The target is a VOC family protein from Gammaproteobacteria.

Target sequence: MKISTYLFFEDQSRAALTFYQQVLGGELEAMMTFADVPESEGLDVPPAYRDRIMHGCLRLENHLLMASDSMPGQPYEGIRGCSITLSPDSMADGERLFAALAEGGRVEMPLAQTFWALRFGSLVDRFGVSWMINCETP

Starting minibinder: GVSKKTKKKYKKLKKKYKKLPYSDKVNLTRQIMAAISEEYPDKLSNYEEDEEVLKLVLNVMERFLKALEQ

Backbone model:
Amino acid sequence: MKISTYLFFEDQSRAALTFYQQVLGGELEAMMTFADVPESEGLDVPPAYRDRIMHGCLRLENHLLMASDSMPGQPYEGIRGCSITLSPDSMADGERLFAALAEGGRVEMPLAQTFWALRFGSLVDRFGVSWMINCETP
Amino acid sequence: GVSKKTKKKYKKLKKKYKKLPYSDKVNLTRQIMAAISEEYPDKLSNYEEDEEVLKLVLNVMERFLKALEQ
Repeated sequence: MKISTYLFFEDQSRAALTFYQQVLGGELEAMMTFADVPESEGLDVPPAYRDRIMHGCLRLENHLLMASDSMPGQPYEGIRGCSITLSPDSMADGERLFAALAEGGRVEMPLAQTFWALRFGSLVDRFGVSWMINCETP
Repeated sequence: GVSKKTKKKYKKLKKKYKKLPYSDKVNLTRQIMAAISEEYPDKLSNYEEDEEVLKLVLNVMERFLKALEQ
């Protein structure tokens, strides 16, 4: 059994997944636009939305991070009620990841030692995705 | 190659797909692409040509359509 994450953005899936690849590494295995979907699927895509992402996929070592963009008539309510937790292999990696993800976003809980972790912090990135860094390894 | 049985089932489910409301079409397509990304990442643009990949797609379509009946 596997768990994967599927994020929904209004129109920023390409930018977000590209940013996550730069920070986290991994491989962009898909970046399909609505225009790329085979005509046999019967989607009637307005011209202004043809370049929006129908399906994007970033393969990480132990996870798939997927995303897609909204279509006309689909209200976008943002990303709520969830957070992605990274458990880095070292405090140095935790500090690097936290700083990189926080750039252009906001820090909710500064990265610092807690009673349960050598480093813990939380942030919302520039795309509205919530992250936590929890490092328990020196 | 895709078998006759699998092609017939696919055509039947595609007819149901085409009658779905727009938001359901998008949601089902996303679930299909997610399943292909997990199991057959190199088949996203040609899944209709592979028996095993198309069987996965049919499974996703059937479960989605059944869930809409609730």

All structures and binding outcomes described here are predictions, with no experimental affinity measurements behind them.

The first mutant was E38K, in the binder's second helix, where Glu38 hydrogen-bonded to target Ser4 and lay against Leu64. It was inferior to the starting design by the score. No reliable pose emerged, but lysine cannot accept a hydrogen bond as the carboxylate could, which may account for the loss.

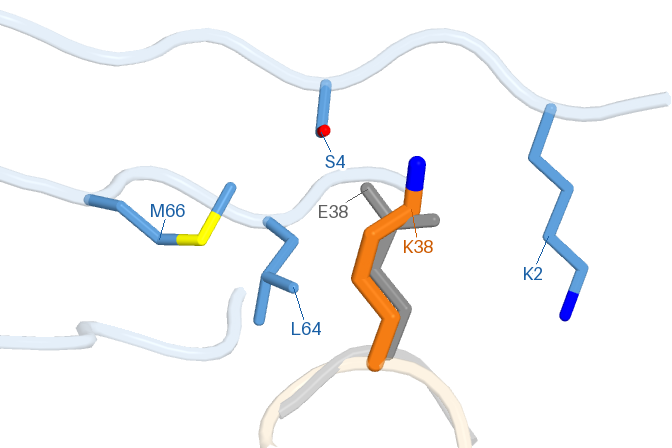
E38K near target Lys2, Ser4, Leu64 and Met66, with the old side chain gray, the new one orange and target residues blue. Only one of the repeated predictions is pictured each time, with dashes for its possible hydrogen bonds; the text follows the consensus of the predictions, so the two can differ.

In S23E/K25Y/P41V, binder Lys25 had rested on target Leu43, while Ser23 only grazed target Gln74 and Pro41 skimmed target Glu29 and Arg59. Predicted binding was essentially unchanged. Tyr25 kept the Leu43 contact, Glu23 stayed peripheral and Val41 settled against Glu29, suggesting tolerant edge positions. The starting design remained the current lead.

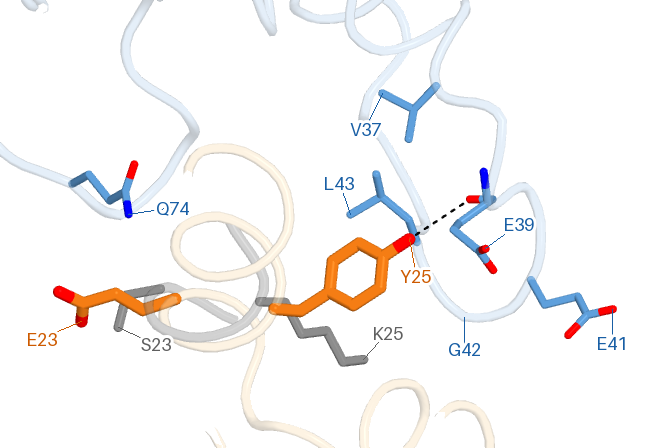
K25Y and S23E near target Glu41, Leu43 and Gln74.

T29N/M33I/S37L altered one face of the second helix. Binder Thr29 had touched target Met54, Met33 had lain across Met32 and His55, and Ser37 had hydrogen-bonded to His55 and, through its backbone, to Arg59. The mutant was predicted to bind far more weakly, and its placement was uncertain. Losing the serine hydroxyl could have contributed, though the three replacements cannot be separated.

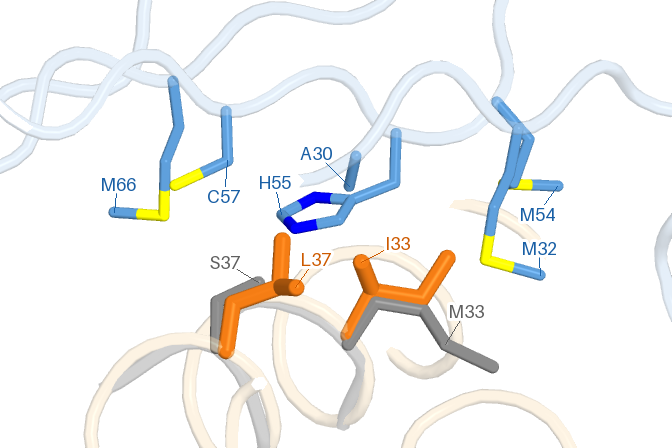
S37L and M33I, laid onto the earlier design's pose, near target Met32, Met54, His55 and Cys57.

Y17L changed a first-helix tyrosine that leaned on target Glu41 and hydrogen-bonded to its backbone. The score hardly moved, and the replacement was not kept. Leu17 made no lasting contact, while binder Val26 picked up target Met71. The tyrosine was apparently dispensable in this setting.

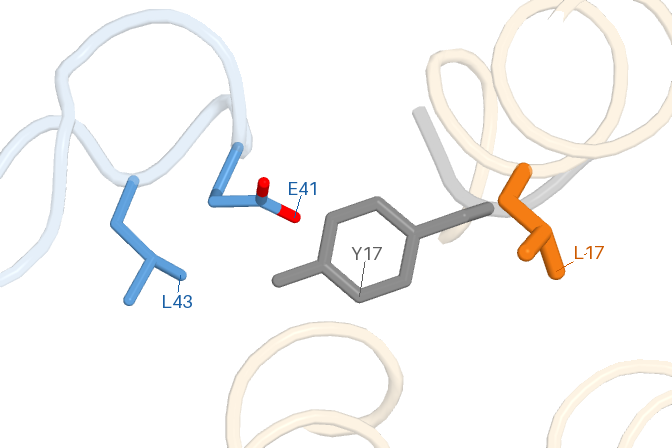
Y17L near target Glu41 and Leu43.

Next came Y22Q, near the start of the second helix, where the ring had sat against target Leu43 and Met71. This was predicted to boost binding, and it became the current lead. Gln22 gave up Met71 but kept Leu43, reached target Asp44 and hydrogen-bonded to its backbone. An amide probably suits this loop because it can pair with exposed main-chain groups.

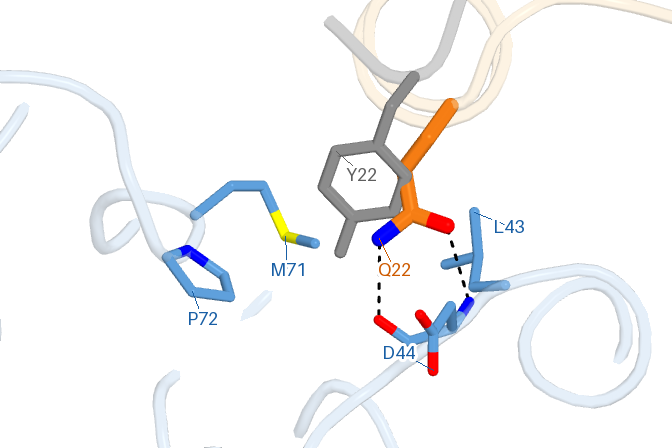
Y22Q near target Leu43, Asp44, Met71 and Pro72.

V26Y/T29I enlarged two binder residues, Val26 beside target Leu43 and Thr29 beside Met54. The mutant was far superior by the score, and both replacements were carried forward. Tyr26 fitted among target Phe34, Met54 and Met71 and hydrogen-bonded to Ser68 and the Asp69 backbone, while Ile29 spanned Glu41, Leu43 and Met54. Binder Gln22 also gained a bond to the target Gly42 backbone, as Lys25 lost one. Together the larger side chains seem to have filled an underused hydrophobic patch.

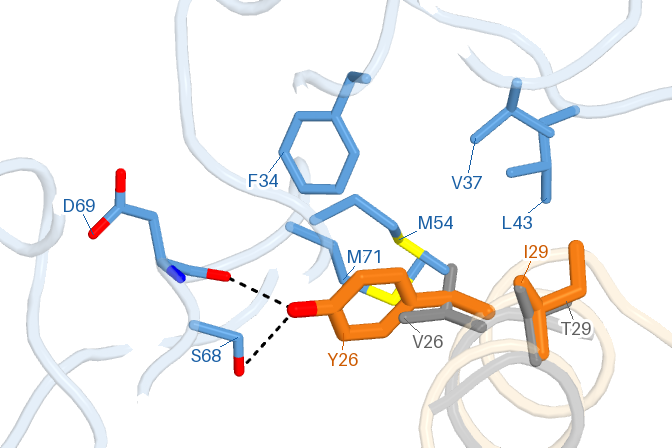
V26Y and T29I near target Phe34, Leu43, Met54, Ser68, Asp69 and Met71.

Y17K/R30Q/E38Y replaced the binder's Tyr17 at target Glu41, Arg30 over target Tyr6 and Phe8, and Glu38 at Ser4 and Leu64. It was predicted to diminish binding sharply. Lys17 formed a salt bridge with Glu41, but binder Lys14 lost its own. Gln30 bonded to target Ser68 while leaving Phe8, and Tyr38 lay along Ser4, Leu64 and Met66 without the hydrogen bond. The new contacts evidently did not make up for the old.

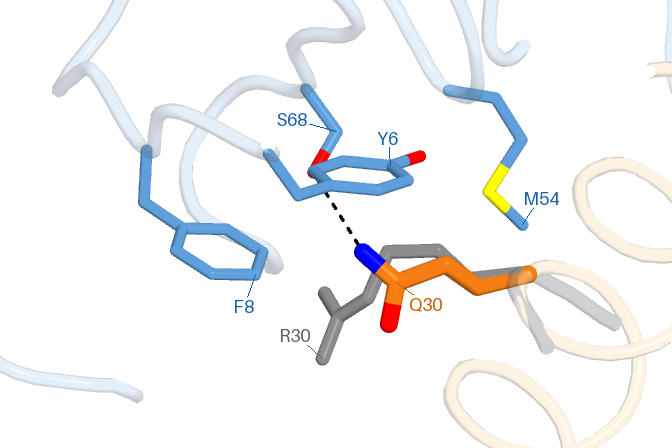
R30Q near target Tyr6, Phe8, Met54 and Ser68.

In Q22D/A34R, binder Gln22 had held the target backbone at Gly42 and Asp44, and Ala34 had faced target Tyr6. Weaker binding was predicted. Asp22 kept the Asp44 bond but lost Gly42, and Arg34 lay against Tyr6 and Met66. A shorter, acidic residue beside an acidic loop, or a bulky charge on a largely nonpolar surface, could each explain the decline.

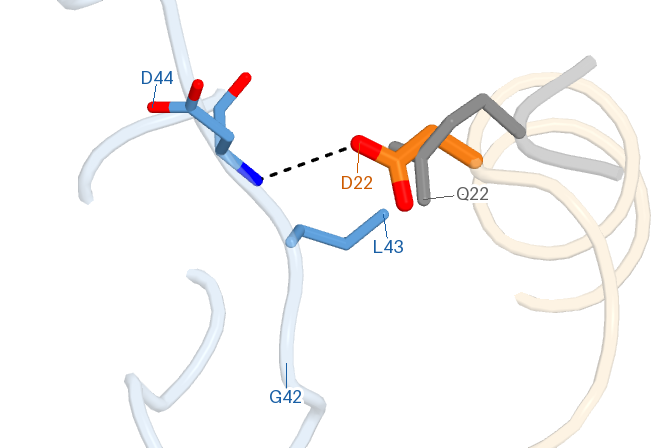
Q22D near target Gly42, Leu43 and Asp44.

K14R/R30V/L58N involved all three helices. Binder Lys14 had formed a salt bridge with target Glu41, Arg30 had covered Tyr6 and Phe8, and Leu58 had stayed clear of the target. The mutant was predicted to bind more tightly and became the current lead. Arg14 kept the salt bridge and added a hydrogen bond to the target Ser40 backbone, Val30 touched both aromatic rings, and Asn58 remained off the interface. The guanidinium's extra donors and an uncharged residue on the rings are both plausible contributors, but neither was tested alone.

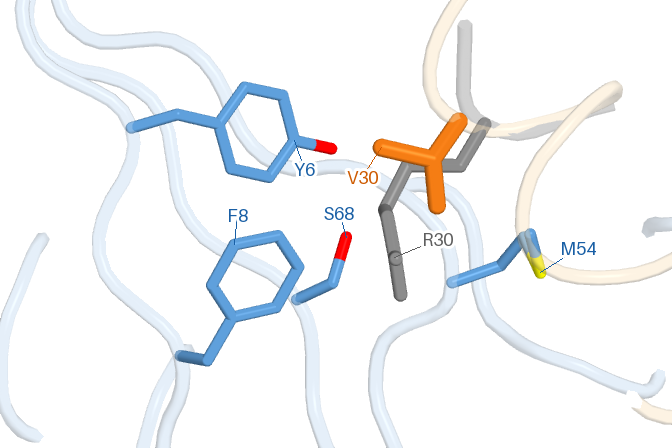
R30V near target Tyr6, Phe8, Met54 and Ser68.

I29A trimmed the binder side chain that spanned target Glu41, Leu43 and Met54. It was inferior to the current lead by the score. Ala29 reached only Met54, and binder Arg14 and Tyr17 lost their hydrogen bonds to target Ser40 and Glu41, although Tyr17 and Lys25 found other backbone partners. Isoleucine may therefore help seat this stretch of the target for its neighbours.

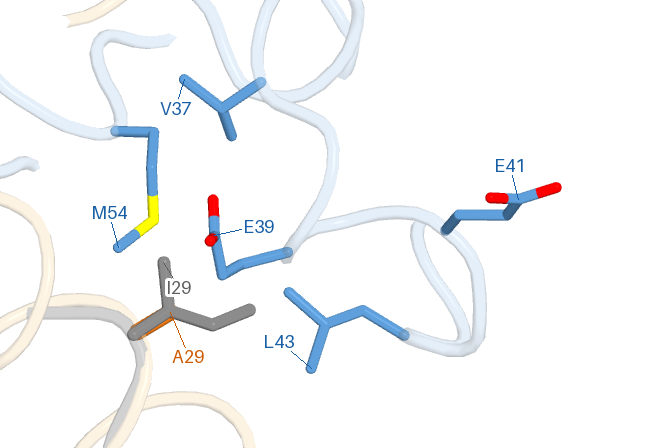
I29A near target Val37, Glu41, Leu43 and Met54.

I29M put a longer, unbranched side chain in the same place between target Glu41, Leu43 and Met54. The replacement was predicted to diminish binding. Met29 kept all those partners and added target Val37, so the contacts do not explain the result. Perhaps the more rigid isoleucine costs less to hold in position.

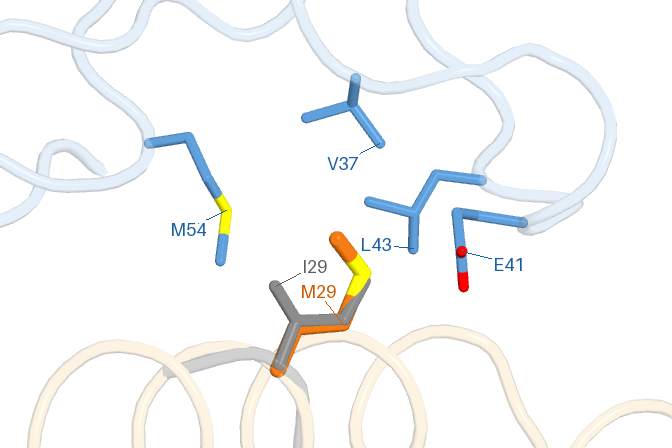
I29M near target Val37, Glu41, Leu43 and Met54.

I29E introduced a charge where isoleucine had met target Glu41, Leu43 and Met54. This mutant was predicted to bind far more weakly. The new glutamate touched only Met54, and binder Arg14 and Tyr17 again lost their hydrogen bonds to Ser40 and Glu41. A carboxylate among nonpolar residues, close to the target's own Glu41, probably added desolvation and repulsion costs to the lost packing.

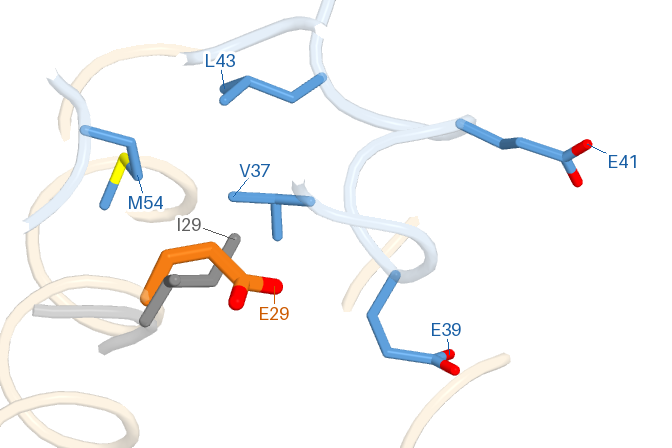
I29E near target Val37, Glu39, Glu41, Leu43 and Met54.

S37Q/E38F replaced the binder residues that hydrogen-bonded to target His55, Arg59 and Ser4. It was far inferior by the score. Gln37 bonded to target Glu29 and His55 and touched Cys57, and Phe38 covered Leu64 and Met66. However, the Arg59 and Ser4 bonds disappeared, and binder Ala34 lost Tyr6 and Met66, suggesting that the added bulk lifted the helix off the sheet.

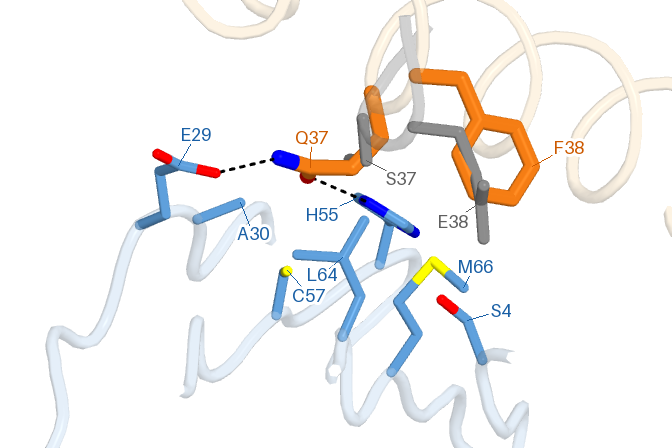
S37Q and E38F near target Ser4, Glu29, His55, Cys57, Leu64 and Met66.

A34I enlarged the binder alanine that sat against target Tyr6 and Met66. Predicted binding was weaker. Ile34 had the same partners, and the only loss was a distant hydrogen bond from binder Tyr17 to target Glu41. The contacts say little here, but a preference for a small residue would fit both this mutant and the one carrying Arg34.

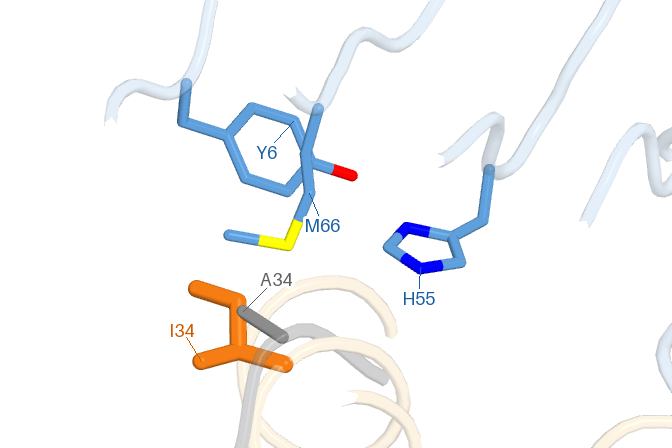
A34I near target Tyr6, His55 and Met66.

Y17F/Y26F/V30R removed the hydroxyls with which binder Tyr17 and Tyr26 bonded to target Glu41 and the Asp69 backbone, and restored arginine where Val30 touched Tyr6 and Phe8. The combination was predicted to diminish binding greatly. Both phenylalanines stayed in contact, with Phe26 also reaching target Leu43 and Pro72, but their hydrogen bonds were gone. Arg30 bonded to target Ser68, while binder Arg14 lost Ser40. The hydroxyls may help position the rings, though the returning arginine could share the blame.

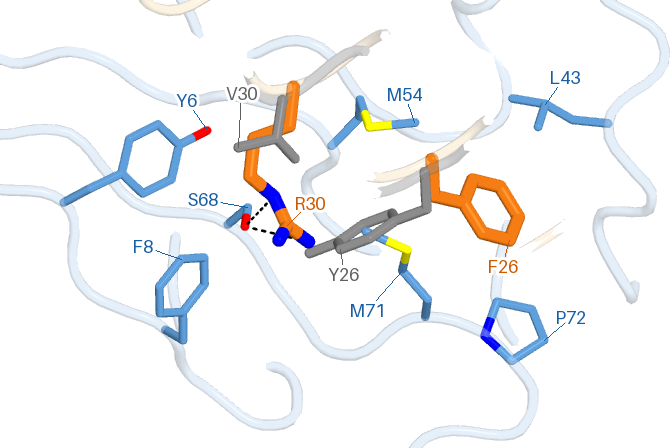
Y26F and V30R near target Tyr6, Phe8, Leu43, Met54, Ser68, Met71 and Pro72.

In Q22L/Y26I, binder Gln22 had bonded to the target backbone at Gly42 and Asp44, and Tyr26 had engaged Phe34, Met54, Met71 and Asp69. Much weaker binding was predicted. Leu22 retained only Leu43, and Ile26 only Met71. Aliphatic side chains could supply neither the hydrogen bonds nor the ring's broad surface, and new contacts from binder Lys25 to target Gly42 and Leu43 apparently compensated little.

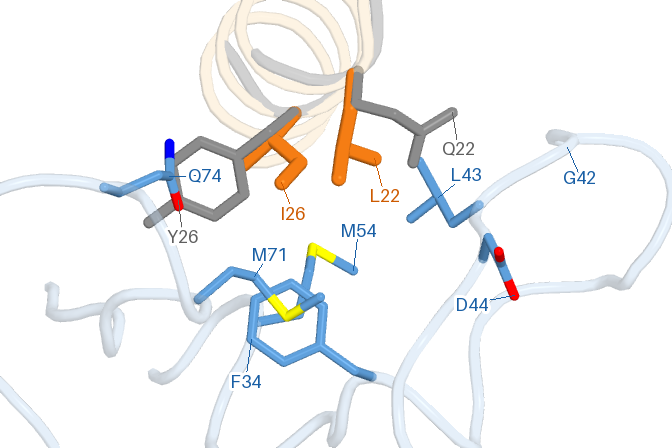
Y26I and Q22L near target Phe34, Gly42, Leu43, Asp44, Met54 and Met71.

R14K/K25W/Y47N changed binder Arg14, which held target Ser40 and Glu41, along with Lys25, which brushed target Glu41 to Leu43, and Tyr47, which just reached Glu41. By the score it was far inferior. Lys14 kept only the salt bridge, Trp25 pressed against Glu41 and Leu43, and Asn47 stayed off the target. Binder Tyr17 lost its packing and backbone bond at Glu41, and Gln22 lost Gly42. Tyrosine had been tolerated at position 25 in an earlier setting, but the larger indole may have crowded these neighbours.

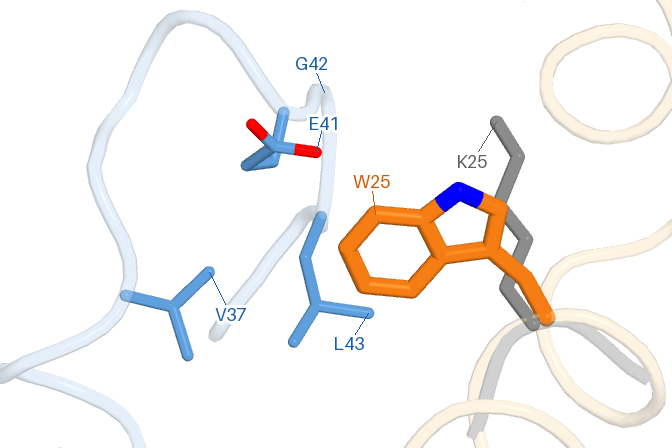
K25W near target Val37, Glu41, Gly42 and Leu43.

I29H/A34I/S37M replaced binder Ile29 at target Glu41, Leu43 and Met54, Ala34 at Tyr6 and Met66, and Ser37 at His55 and Arg59. The mutant was predicted to bind far more weakly, and no dependable complex was obtained. A34I had already been unfavorable alone, and a polar ring at 29 and extra bulk at 37 may have compounded it.

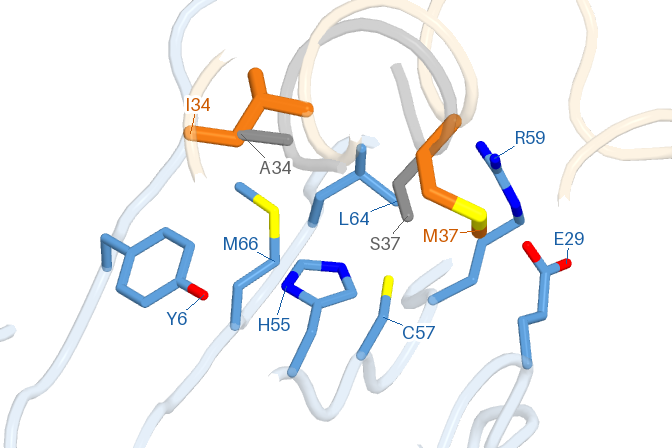
S37M and A34I near target Tyr6, His55, Cys57, Arg59 and Met66.

M33Q/E38R/Y47K changed binder Met33 on target Met32 and His55, Glu38 at Ser4 and Leu64, and Tyr47 at the fringe of Glu41. It was predicted to diminish binding severely. Gln33 kept its partners and Lys47 stayed marginal, while Arg38 retained Leu64 but lost Ser4. Binder Val30, Ala34 and Leu44 lost target Phe8, Met66 and His55, respectively. The charge reversal echoed E38K, although a more polar residue at 33 may also have loosened the fit.

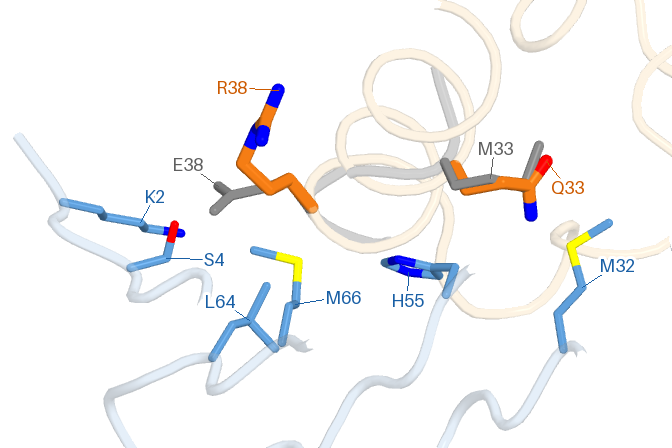
E38R and M33Q near target Lys2, Ser4, Met32, His55, Leu64 and Met66.

The best design overall was thus K14R/Y22Q/V26Y/T29I/R30V/L58N. It had a confidently modelled interface and was predicted to bind far more tightly than the starting design.

Final sequence: GVSKKTKKKYKKLRKKYKKLPQSDKYNLIVQIMAAISEEYPDKLSNYEEDEEVLKLVNNVMERFLKALEQ

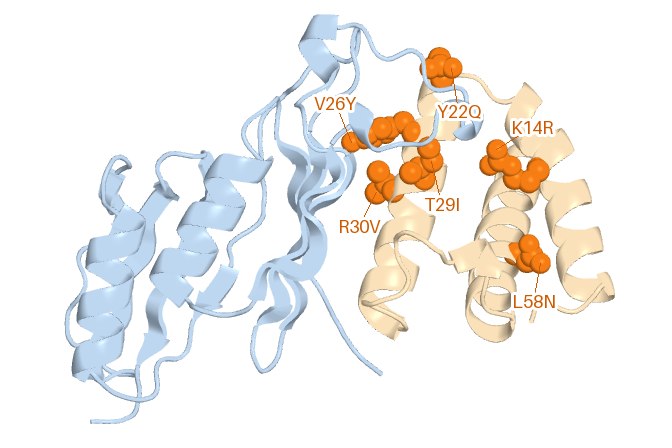
The whole final complex, with the target pale blue, the binder pale orange and side chains that differ from the start shown as orange spheres.

For this target, the predictions favor a helix laid closely along the sheet, with a hydrophobic center and hydrogen bonds at both ends. Binder Tyr26 and Ile29 together brought the largest gain, covering target Phe34, Leu43, Met54 and Met71, with the tyrosine also bonding to the Asp69 backbone. At 29, isoleucine outperformed smaller, more flexible and acidic alternatives. Further along, the preferred binder residues were a compact valine at 30 over target Tyr6 and Phe8, methionine at 33 over Met32 and His55, and alanine at 34 against Tyr6 and Met66.

At one end, the models favor a small polar residue at binder position 37 for target His55 and a glutamate at 38 for Ser4. At the other, they favor glutamine at 22 for the target backbone at Gly42 and Asp44, and arginine at 14 for Ser40 and Glu41, with binder Tyr17 in support. The evidence for 14, 26, 30, 33 and 37 comes only from combined replacements, so those preferences are less certain. The changes to avoid, by these predictions, are an acid at 29, bulk at 34 or 37, a basic or aromatic residue at 38, and trading the hydrogen bonds at 22 and 26 for purely nonpolar contact.